The starting design is a 72-residue helical minibinder, modelled against Cys-tRNA(Pro)/Cys-tRNA(Cys) deacylase.

Target sequence: MIVKARAGLPDGREEDQTARKENKTNAMRELEREKIPYVCHTYECDEFTDGVQVADLLHLSHELVYKTLVCEGNDRNYYVFVLPVEEELDLKKCAKSVGVKSLSMIHVKDINKVTGYVRGGCTAIGMKKRYVTRIDDSARKLPRMIVSGGRLGTQMELKPEDLCQAAGAEFASLT

Starting binder: MTPRARLTREQRRRIRRLLRPQLRREGYDDQLFEIIILELYEQPPEGATDEELEEFFPAQLEEAIERHRARQ

Backbone model:
């Protein structure tokens, strides 16, 4: 498998490097619109690739790899949680963090209609609606984190504070 | 009455690490994996050894993937 990384520049200067203009996801467009720096890791072929593979190839700790999960509250609103891939949600802590009585995971078949992203490409940035979003406190101390780039085979690397800005998120204890 | 396995947090973390390469090969996303694994946590008999769990979960995940593909 060949890993090709491209830095996301605010002004888009990498366009002269035979870059494909239609390769940008909603998440990438949102980051660029806000002038938030990020590094994009895109993989070739038909293989599904996740952030743990990115960390392995870059010799980085798996602690930098985060997943995005979507829940529905007892109030029938949707809530987005970003947490380390090796951890699981503590639903009581998550419910407290967003001020609801209870939460449940939405069915995977509903991901596209709720978020606008395909399964396997869900990221907190650039969803079709602005949902209340919480990022696990573990990310506060990291110099960077790795999250989905908004489609299969694409991962993004950025600062946790910048993810908060882009997603309108707050940090909370989720695990 | 259905007995429930009470896996420790560390056992669950180990199981997640064990299953992630299989999930990668099958093209699962994180949302579906979380739903499936919560169902699987309740299936092993109480008192299963770590070795029994390490055999149990990969086989059960494979079966769960096939069931979900048939419905999807």
């Amino acid at each position: 498998m060949i890993v090709k990384a491209r830095a996301g520049l605010p002004d888009g200067r990498e366009e002269d490097q035979t870059a494909r203009k239609e390769n940008k996801t909603n998440a990438m467009r949102e980051l660029e619109r806000e002038k938030i720096p990020y590094v994009c890791h895109t993989y070739e072929c038909d293989e599904f690739t996740d952030g743990v593979q990115v960390a392995d190839l870059l010799h980085l700790s798996h602690e930098l790899v985060y997943k995005t999960l979507v829940c529905e509250g007892n109030d029938r609103n949707y809530y987005v949680f970003v947490l380390p891939v090796e951890e699981e949600l503590d639903l009581k802590k998550c419910a407290k963090s967003v001020g609801v009585k209870s939460l449940s995971m939405i069915h995977v078949k509903d991901i596209n209609k709720v978020t606008g992203y395909v399964r396997g490409g869900c990221t907190a940035i650039g969803m079709k609606k602005r949902y209340v979003t919480r990022i696990d406190d573990s990310a506060r101390k990291l110099p960077r984190m790795i999250v989905s780039g908004g489609r299969l085979g694409t991962q993004m690397e950025l600062k946790p504070e910048d993810l908060c800005q882009a997603a309108g998120a707050e940090f909370a204890s989720l695990t | 009455m259905t007995p429930r396995a009470r896996l420790t947090r560390e056992q669950r973390r180990r199981i997640r690490r064990l299953l992630r390469p299989q999930l990668r090969r099958e093209g699962y996303d994180d949302q579906l994996f979380e739903i499936i694994i919560l169902e699987l946590y309740e299936q092993p008999p109480e008192g299963a050894t770590d070795e029994e769990l390490e055999e149990f979960f990969p086989a059960q995940l494979e079966e769960a993937i096939e069931r979900h593909r048939a419905r999807q």

Arginines along the binder's first helix form salt bridges with the target's Asp50, Glu86, Glu87 and Glu88. In the following loop, binder Asp29 rests against target Arg119 and Gly120. The second helix lies across target Lys67, Leu69 and Met105, with binder Gln31 hydrogen bonding to the target backbone at Val70 and Ile106.

Every structure and binding change here is a computed prediction, not an observation. Each round compares one mutation with the reference, the best design so far.

## Round 1: Arg9

Does p.Arg9Pro improve predicted binding to the target?

Prediction: No; binding is neither better nor worse. In the first helix, binder Arg9 forms a salt bridge with target Glu87, whereas proline finds no lasting partner. That bridge appears dispensable, and the starting design remains the reference.

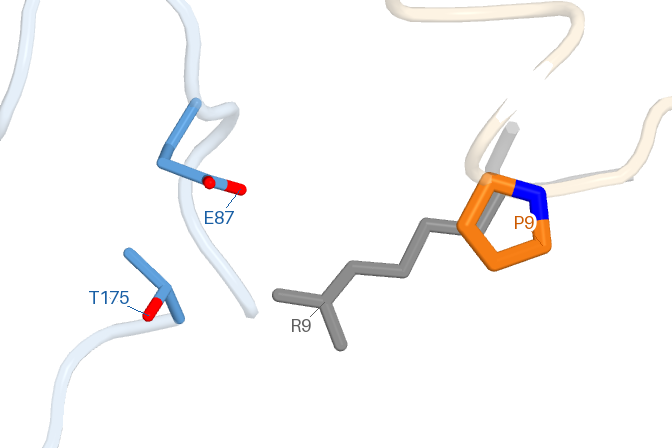
The p.Arg9Pro site, with the old side chain in gray, the new in orange, and target Glu87 and Thr175 in blue. Throughout, dashed lines are the polar contacts of just the one model drawn; the description keeps to bonds found in a majority of the models.

## Round 2: Asp29

Is the p.Asp29Gln variant expected to bind more strongly than the reference?

Prediction: No, about equally. Glutamine still rests against target Arg119 and Gly120, but loses the hydrogen bond to the latter's backbone. A neutral polar residue seems an adequate substitute in this loop, though it is not kept.

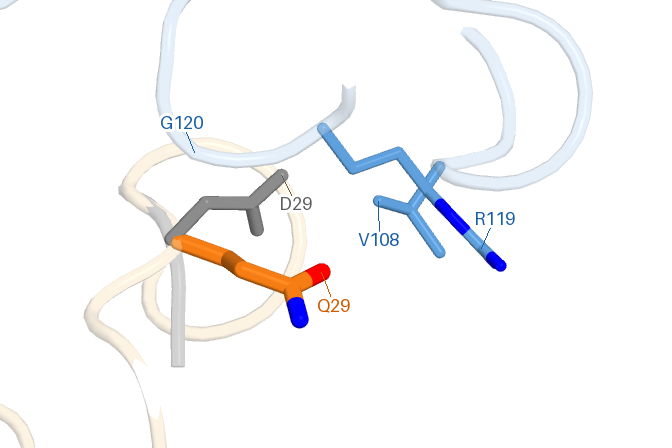
The p.Asp29Gln site with target Val108, Arg119 and Gly120.

## Round 3: Arg13

What is the net effect of p.Arg13Asn on modelled binding?

Prediction: Essentially none. The short, neutral asparagine gives up a salt bridge from the first helix to target Glu87. Binder Arg16 and Arg17 lose bridges too, while binder Asp29 gains one with target Arg119, perhaps in compensation. The reference stands.

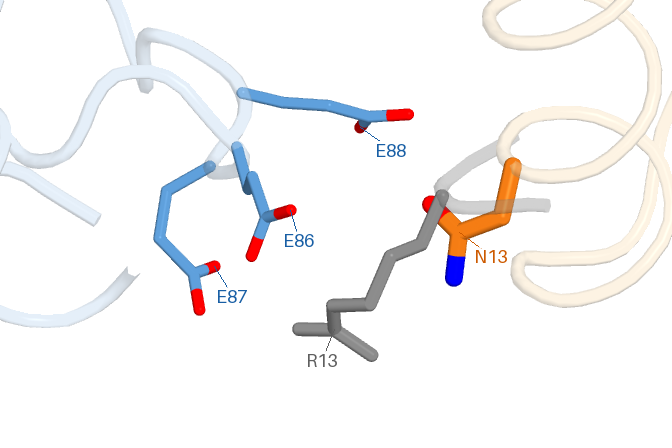
The p.Arg13Asn site with target Glu86, Glu87 and Glu88.

## Round 4: Gly27

Hypothetically, would p.Gly27Lys make this design worse at binding or better?

Prediction: Better. The loop glycine only grazes target Phe48, while lysine reaches target Glu47, where a long, positive side chain plausibly suits the acidic partner. Binder Asp29 also gains a salt bridge with target Arg119, so the benefit may spread through the loop. Lys27 is carried forward.

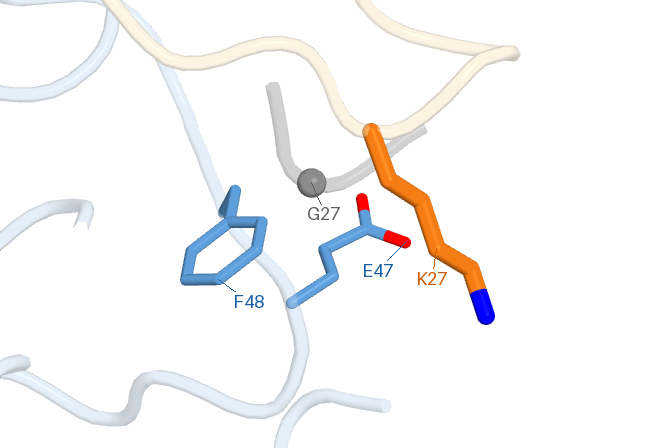
The p.Gly27Lys site with target Glu47 and Phe48.

## Round 5: Asp30

Does p.Asp30Glu represent an improvement in computed binding?

Prediction: No, a regression. At the start of the second helix, binder Asp30 touches target Asp50 and Lys67 and hydrogen bonds to the backbone of target Gly51. Glutamate retains only the lysine contact, and binder Asp29 loses its salt bridge. The extra carbon may disturb a close fit in this version of the binder, so aspartate stays.

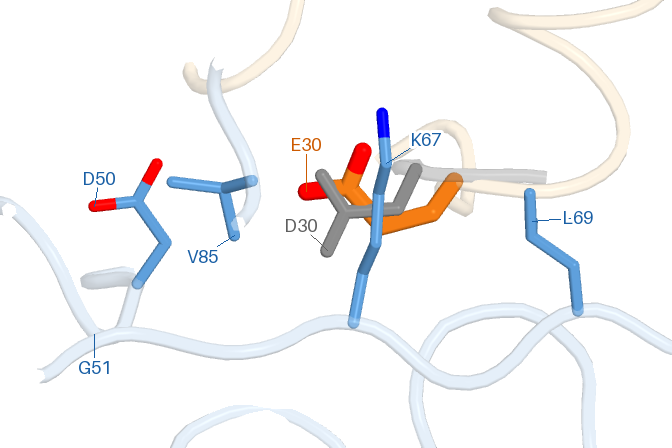
The p.Asp30Glu site with target Asp50, Gly51 and Lys67.

## Round 6: Tyr28

Is the p.Tyr28Met variant predicted to be a stronger binder than the reference?

Prediction: No, equivalent. The loop tyrosine skims target Phe48, Thr49 and Asp50, and methionine skims only the first. Although binder Asp30 loses its hydrogen bond to the target backbone, the aromatic ring appears to add little. The mutation is set aside.

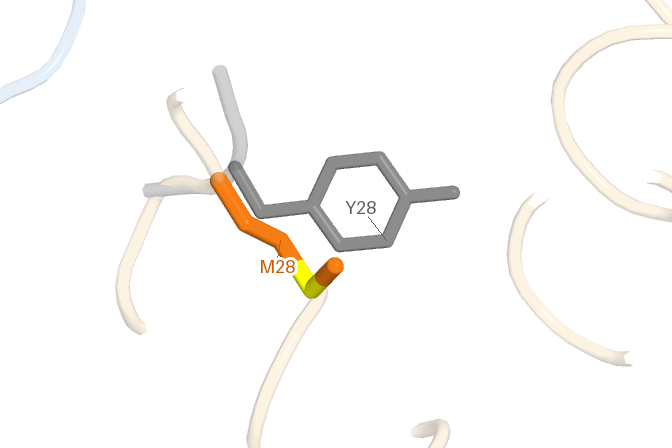
The p.Tyr28Met site, with no target residue near enough to draw.

## Round 7: Leu38

What happens to predicted binding when the reference takes on p.Leu38Ile?

Prediction: No net effect. Leucine in the second helix sits against target Met105, while isoleucine only brushes target Leu91 and Met105. This hydrophobic patch seems to tolerate the looser fit. Leucine is retained.

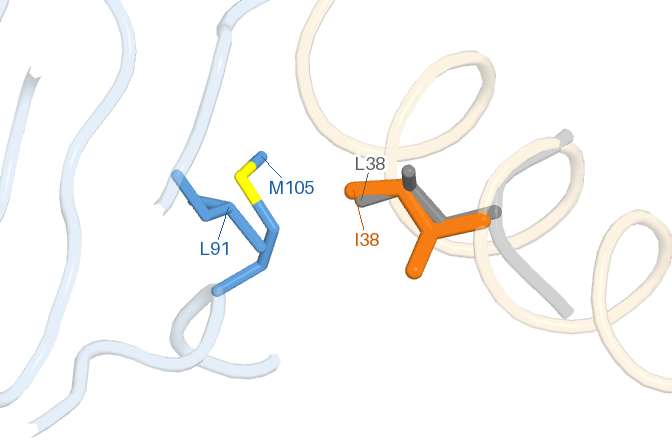
The p.Leu38Ile site with target Leu91 and Met105.

## Round 8: Phe33

Would p.Phe33Gln make modelled binding worse or better?

Prediction: Better. Phenylalanine in the second helix has no consistent target contact, but glutamine meets target Asp50 and hydrogen bonds to it. An amide can donate a hydrogen bond to a carboxylate, which probably explains the advantage, even as binder Arg20 loses its bridge to the same residue. Gln33 joins Lys27 in the reference.

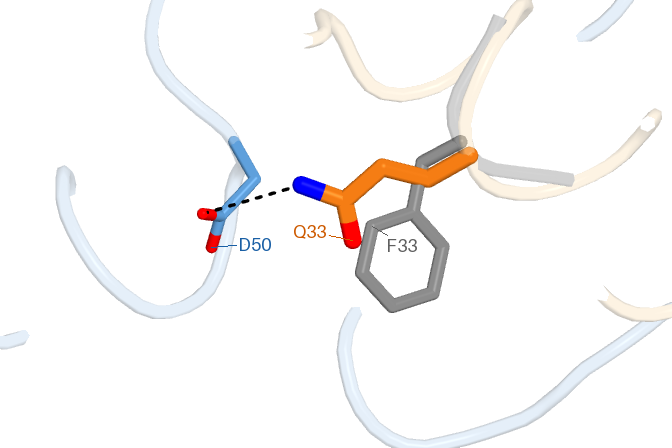
The p.Phe33Gln site with target Asp50.

## Round 9: Asp29

Does the p.Asp29Tyr variant improve on the reference's predicted binding?

Prediction: No, a large regression. Binder Asp29 now lies against target Phe48 and forms a salt bridge with target Arg119. Tyrosine holds neither contact, the binder shifts on the target, and binder Lys27 parts from target Glu47. Since neutral glutamine is tolerated in round 2, albeit in an earlier reference, the ring's bulk may matter more than the lost charge. Aspartate stays.

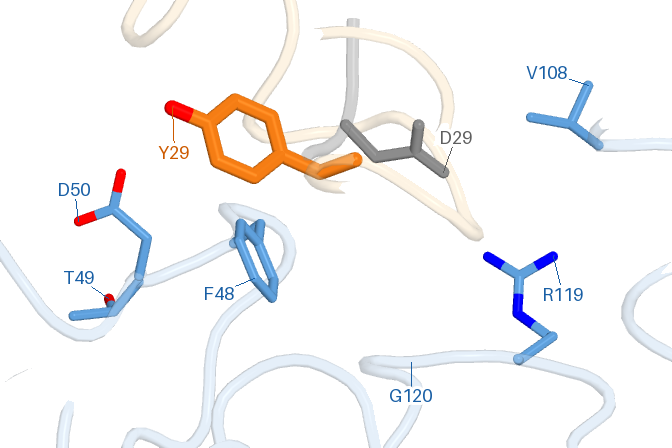
The p.Asp29Tyr site with target Phe48, Arg119 and Gly120.

## Round 10: Binder Asp50

What is the net effect on computed binding of p.Asp50Met in the binder?

Prediction: None to speak of. This position is in the third helix, and neither side chain keeps contact with the target. That probably explains why trading a charge for a hydrophobic group matters so little. The reference is unchanged.

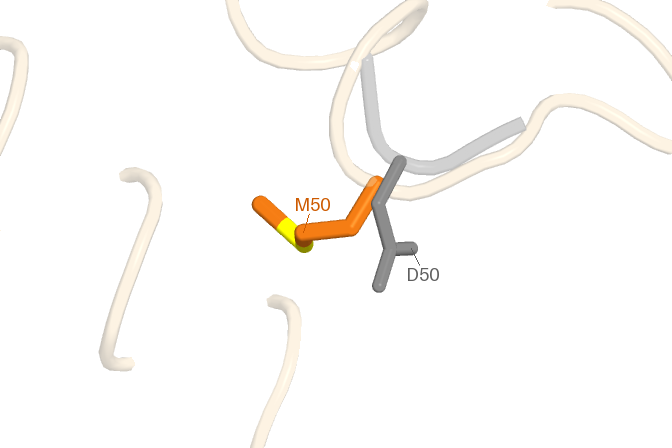
The binder's p.Asp50Met site, with no target residue close enough to show.

## Round 11: Asp30

With binder Gln33 now present, would p.Asp30Glu make predicted binding worse or better?

Prediction: Neither. Glutamate again gives up target Asp50 and Gly51, but now touches target Phe48 as well as Lys67. Binder Gln33 loses its hydrogen bond, while binder Arg4 gains a salt bridge with target Asp90. Gains may offset losses here, suggesting that the penalty in round 5 depends on context. The mutation is not kept.

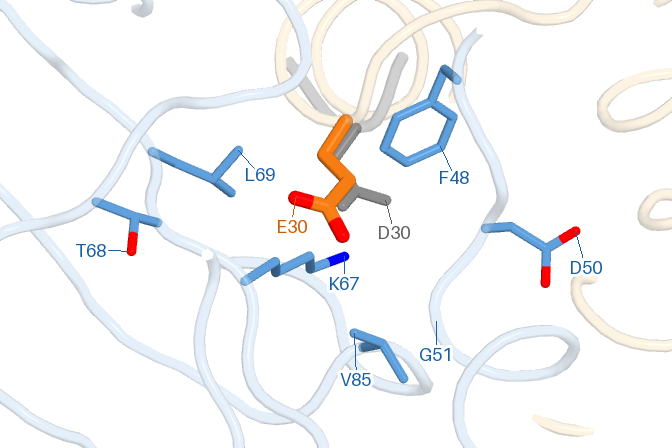
The p.Asp30Glu site with target Phe48, Asp50, Gly51 and Lys67.

## Round 12: Arg9

Is the p.Arg9Lys variant modelled as a stronger binder than the reference?

Prediction: No, equivalent. Lysine preserves the hydrogen bond that arginine now makes to target Thr175, but drops the salt bridge with target Glu87. As with proline, losing that bridge seems to cost little. The reference stands.

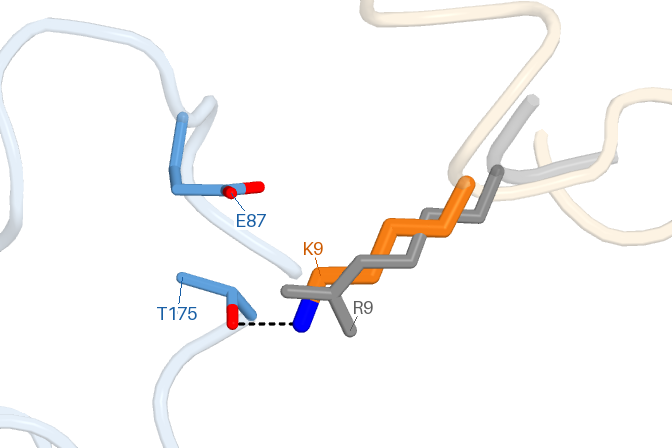
The p.Arg9Lys site with target Glu87 and Thr175.

## Round 13: Arg24

What net change in binding is expected from p.Arg24Met?

Prediction: No appreciable change. Methionine maintains the first helix's contact with target Gln53 but cannot form arginine's salt bridge with target Asp50. Binder Arg20 picks up that partner, so the two arginines may cover for each other. Arg24 is retained.

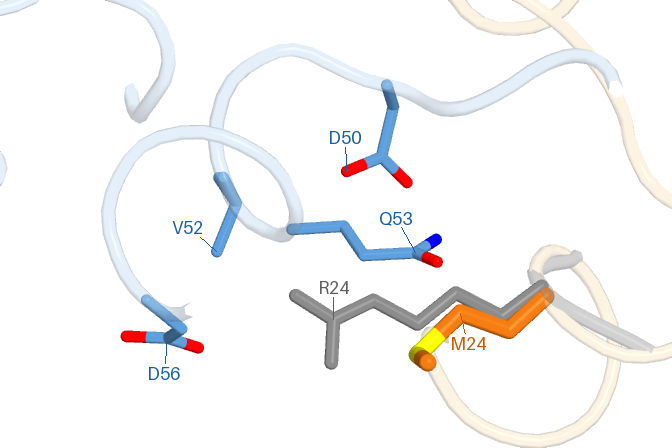
The p.Arg24Met site with target Asp50, Val52 and Gln53.

## Round 14: Glu34

Hypothetically, would p.Glu34Ser make the design worse at binding or better?

Prediction: Better. In the second helix, glutamate forms a salt bridge with target Lys67 and a hydrogen bond to the backbone of target Leu89. Serine loses both, stays against target Leu69 and Met105, and hydrogen bonds to target Glu88. A small neutral group may suit that acidic neighbour. Yet binder Arg12 and Arg13 also lose salt bridges, so the contacts do not fully explain the gain. Ser34 is carried forward.

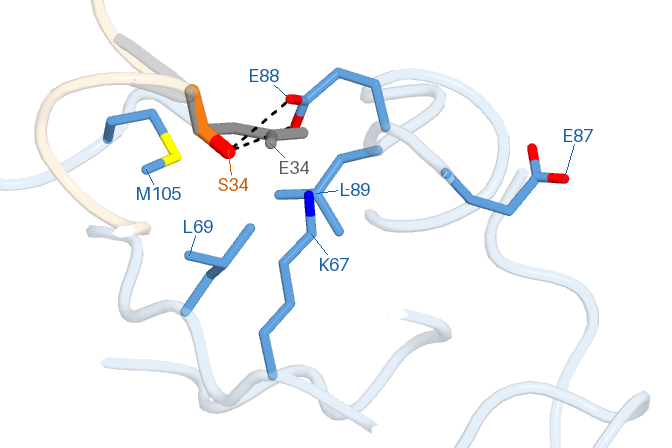
The p.Glu34Ser site with target Lys67, Leu69, Glu88 and Met105.

## Round 15: Ser34

Does p.Ser34Asp represent an improvement in predicted binding?

Prediction: No; binding is about the same. Aspartate exchanges the hydrogen bond to target Glu88 for a salt bridge with target Lys67, keeping both hydrophobic contacts. Because this short acid matches serine, glutamate's drawback is more likely its length than its charge alone. Serine stays.

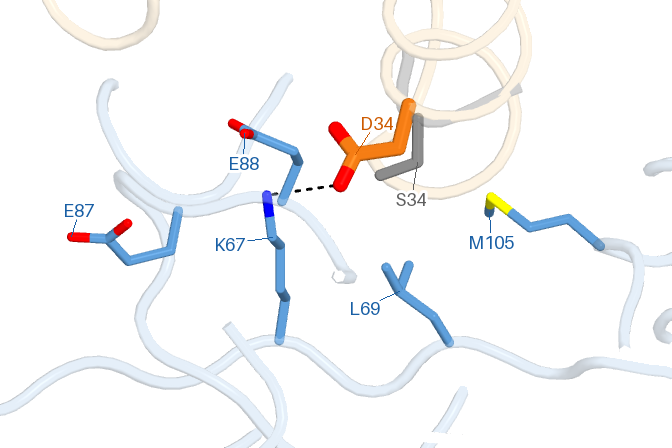
The p.Ser34Asp site with target Lys67, Leu69, Glu88 and Met105.

## What the predictions favor

The best design overall is p.Gly27Lys/p.Phe33Gln/p.Glu34Ser. It is predicted to bind far better than the start, and its interface is modelled with confidence.

Final binder: MTPRARLTREQRRRIRRLLRPQLRREKYDDQLQSIIILELYEQPPEGATDEELEEFFPAQLEEAIERHRARQ

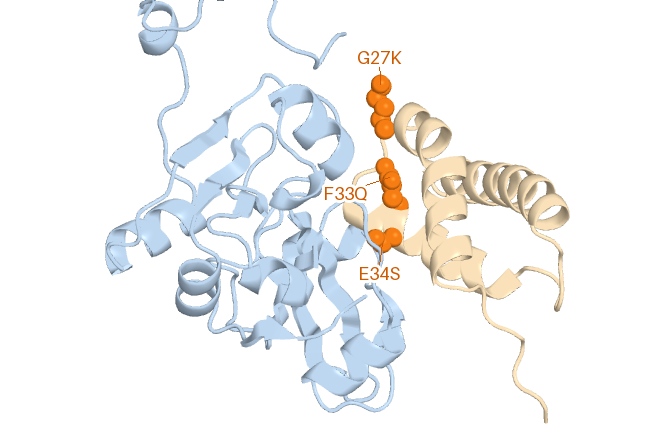
The whole final complex, with the target in pale blue, the binder in pale orange, and the side chains from p.Gly27Lys/p.Phe33Gln/p.Glu34Ser as orange spheres.

The predictions favor an interface carried by the binder's second helix and the loop leading into it. In the loop, they favor a long, positive residue at 27 for target Glu47 and retain aspartate at 29 for target Arg119. In the helix, they favor a hydrogen bond donor at 33 for target Asp50 and a short polar residue at 34, serine or aspartate, against target Leu69 and Met105.

Binder Gln31 supplies hydrogen bonds to the target backbone and binder Ile35 rests on target Met105, though neither is varied here. At binder position 38, leucine and isoleucine serve about equally. The first helix's salt bridges from positions 9, 13 and 24 each appear dispensable, which need not mean that all can go together.

The predictions argue most strongly against a bulky ring such as tyrosine at binder position 29. They also disfavor glutamate at 34, and make aspartate the safer choice at 30, where the longer acid at best breaks even.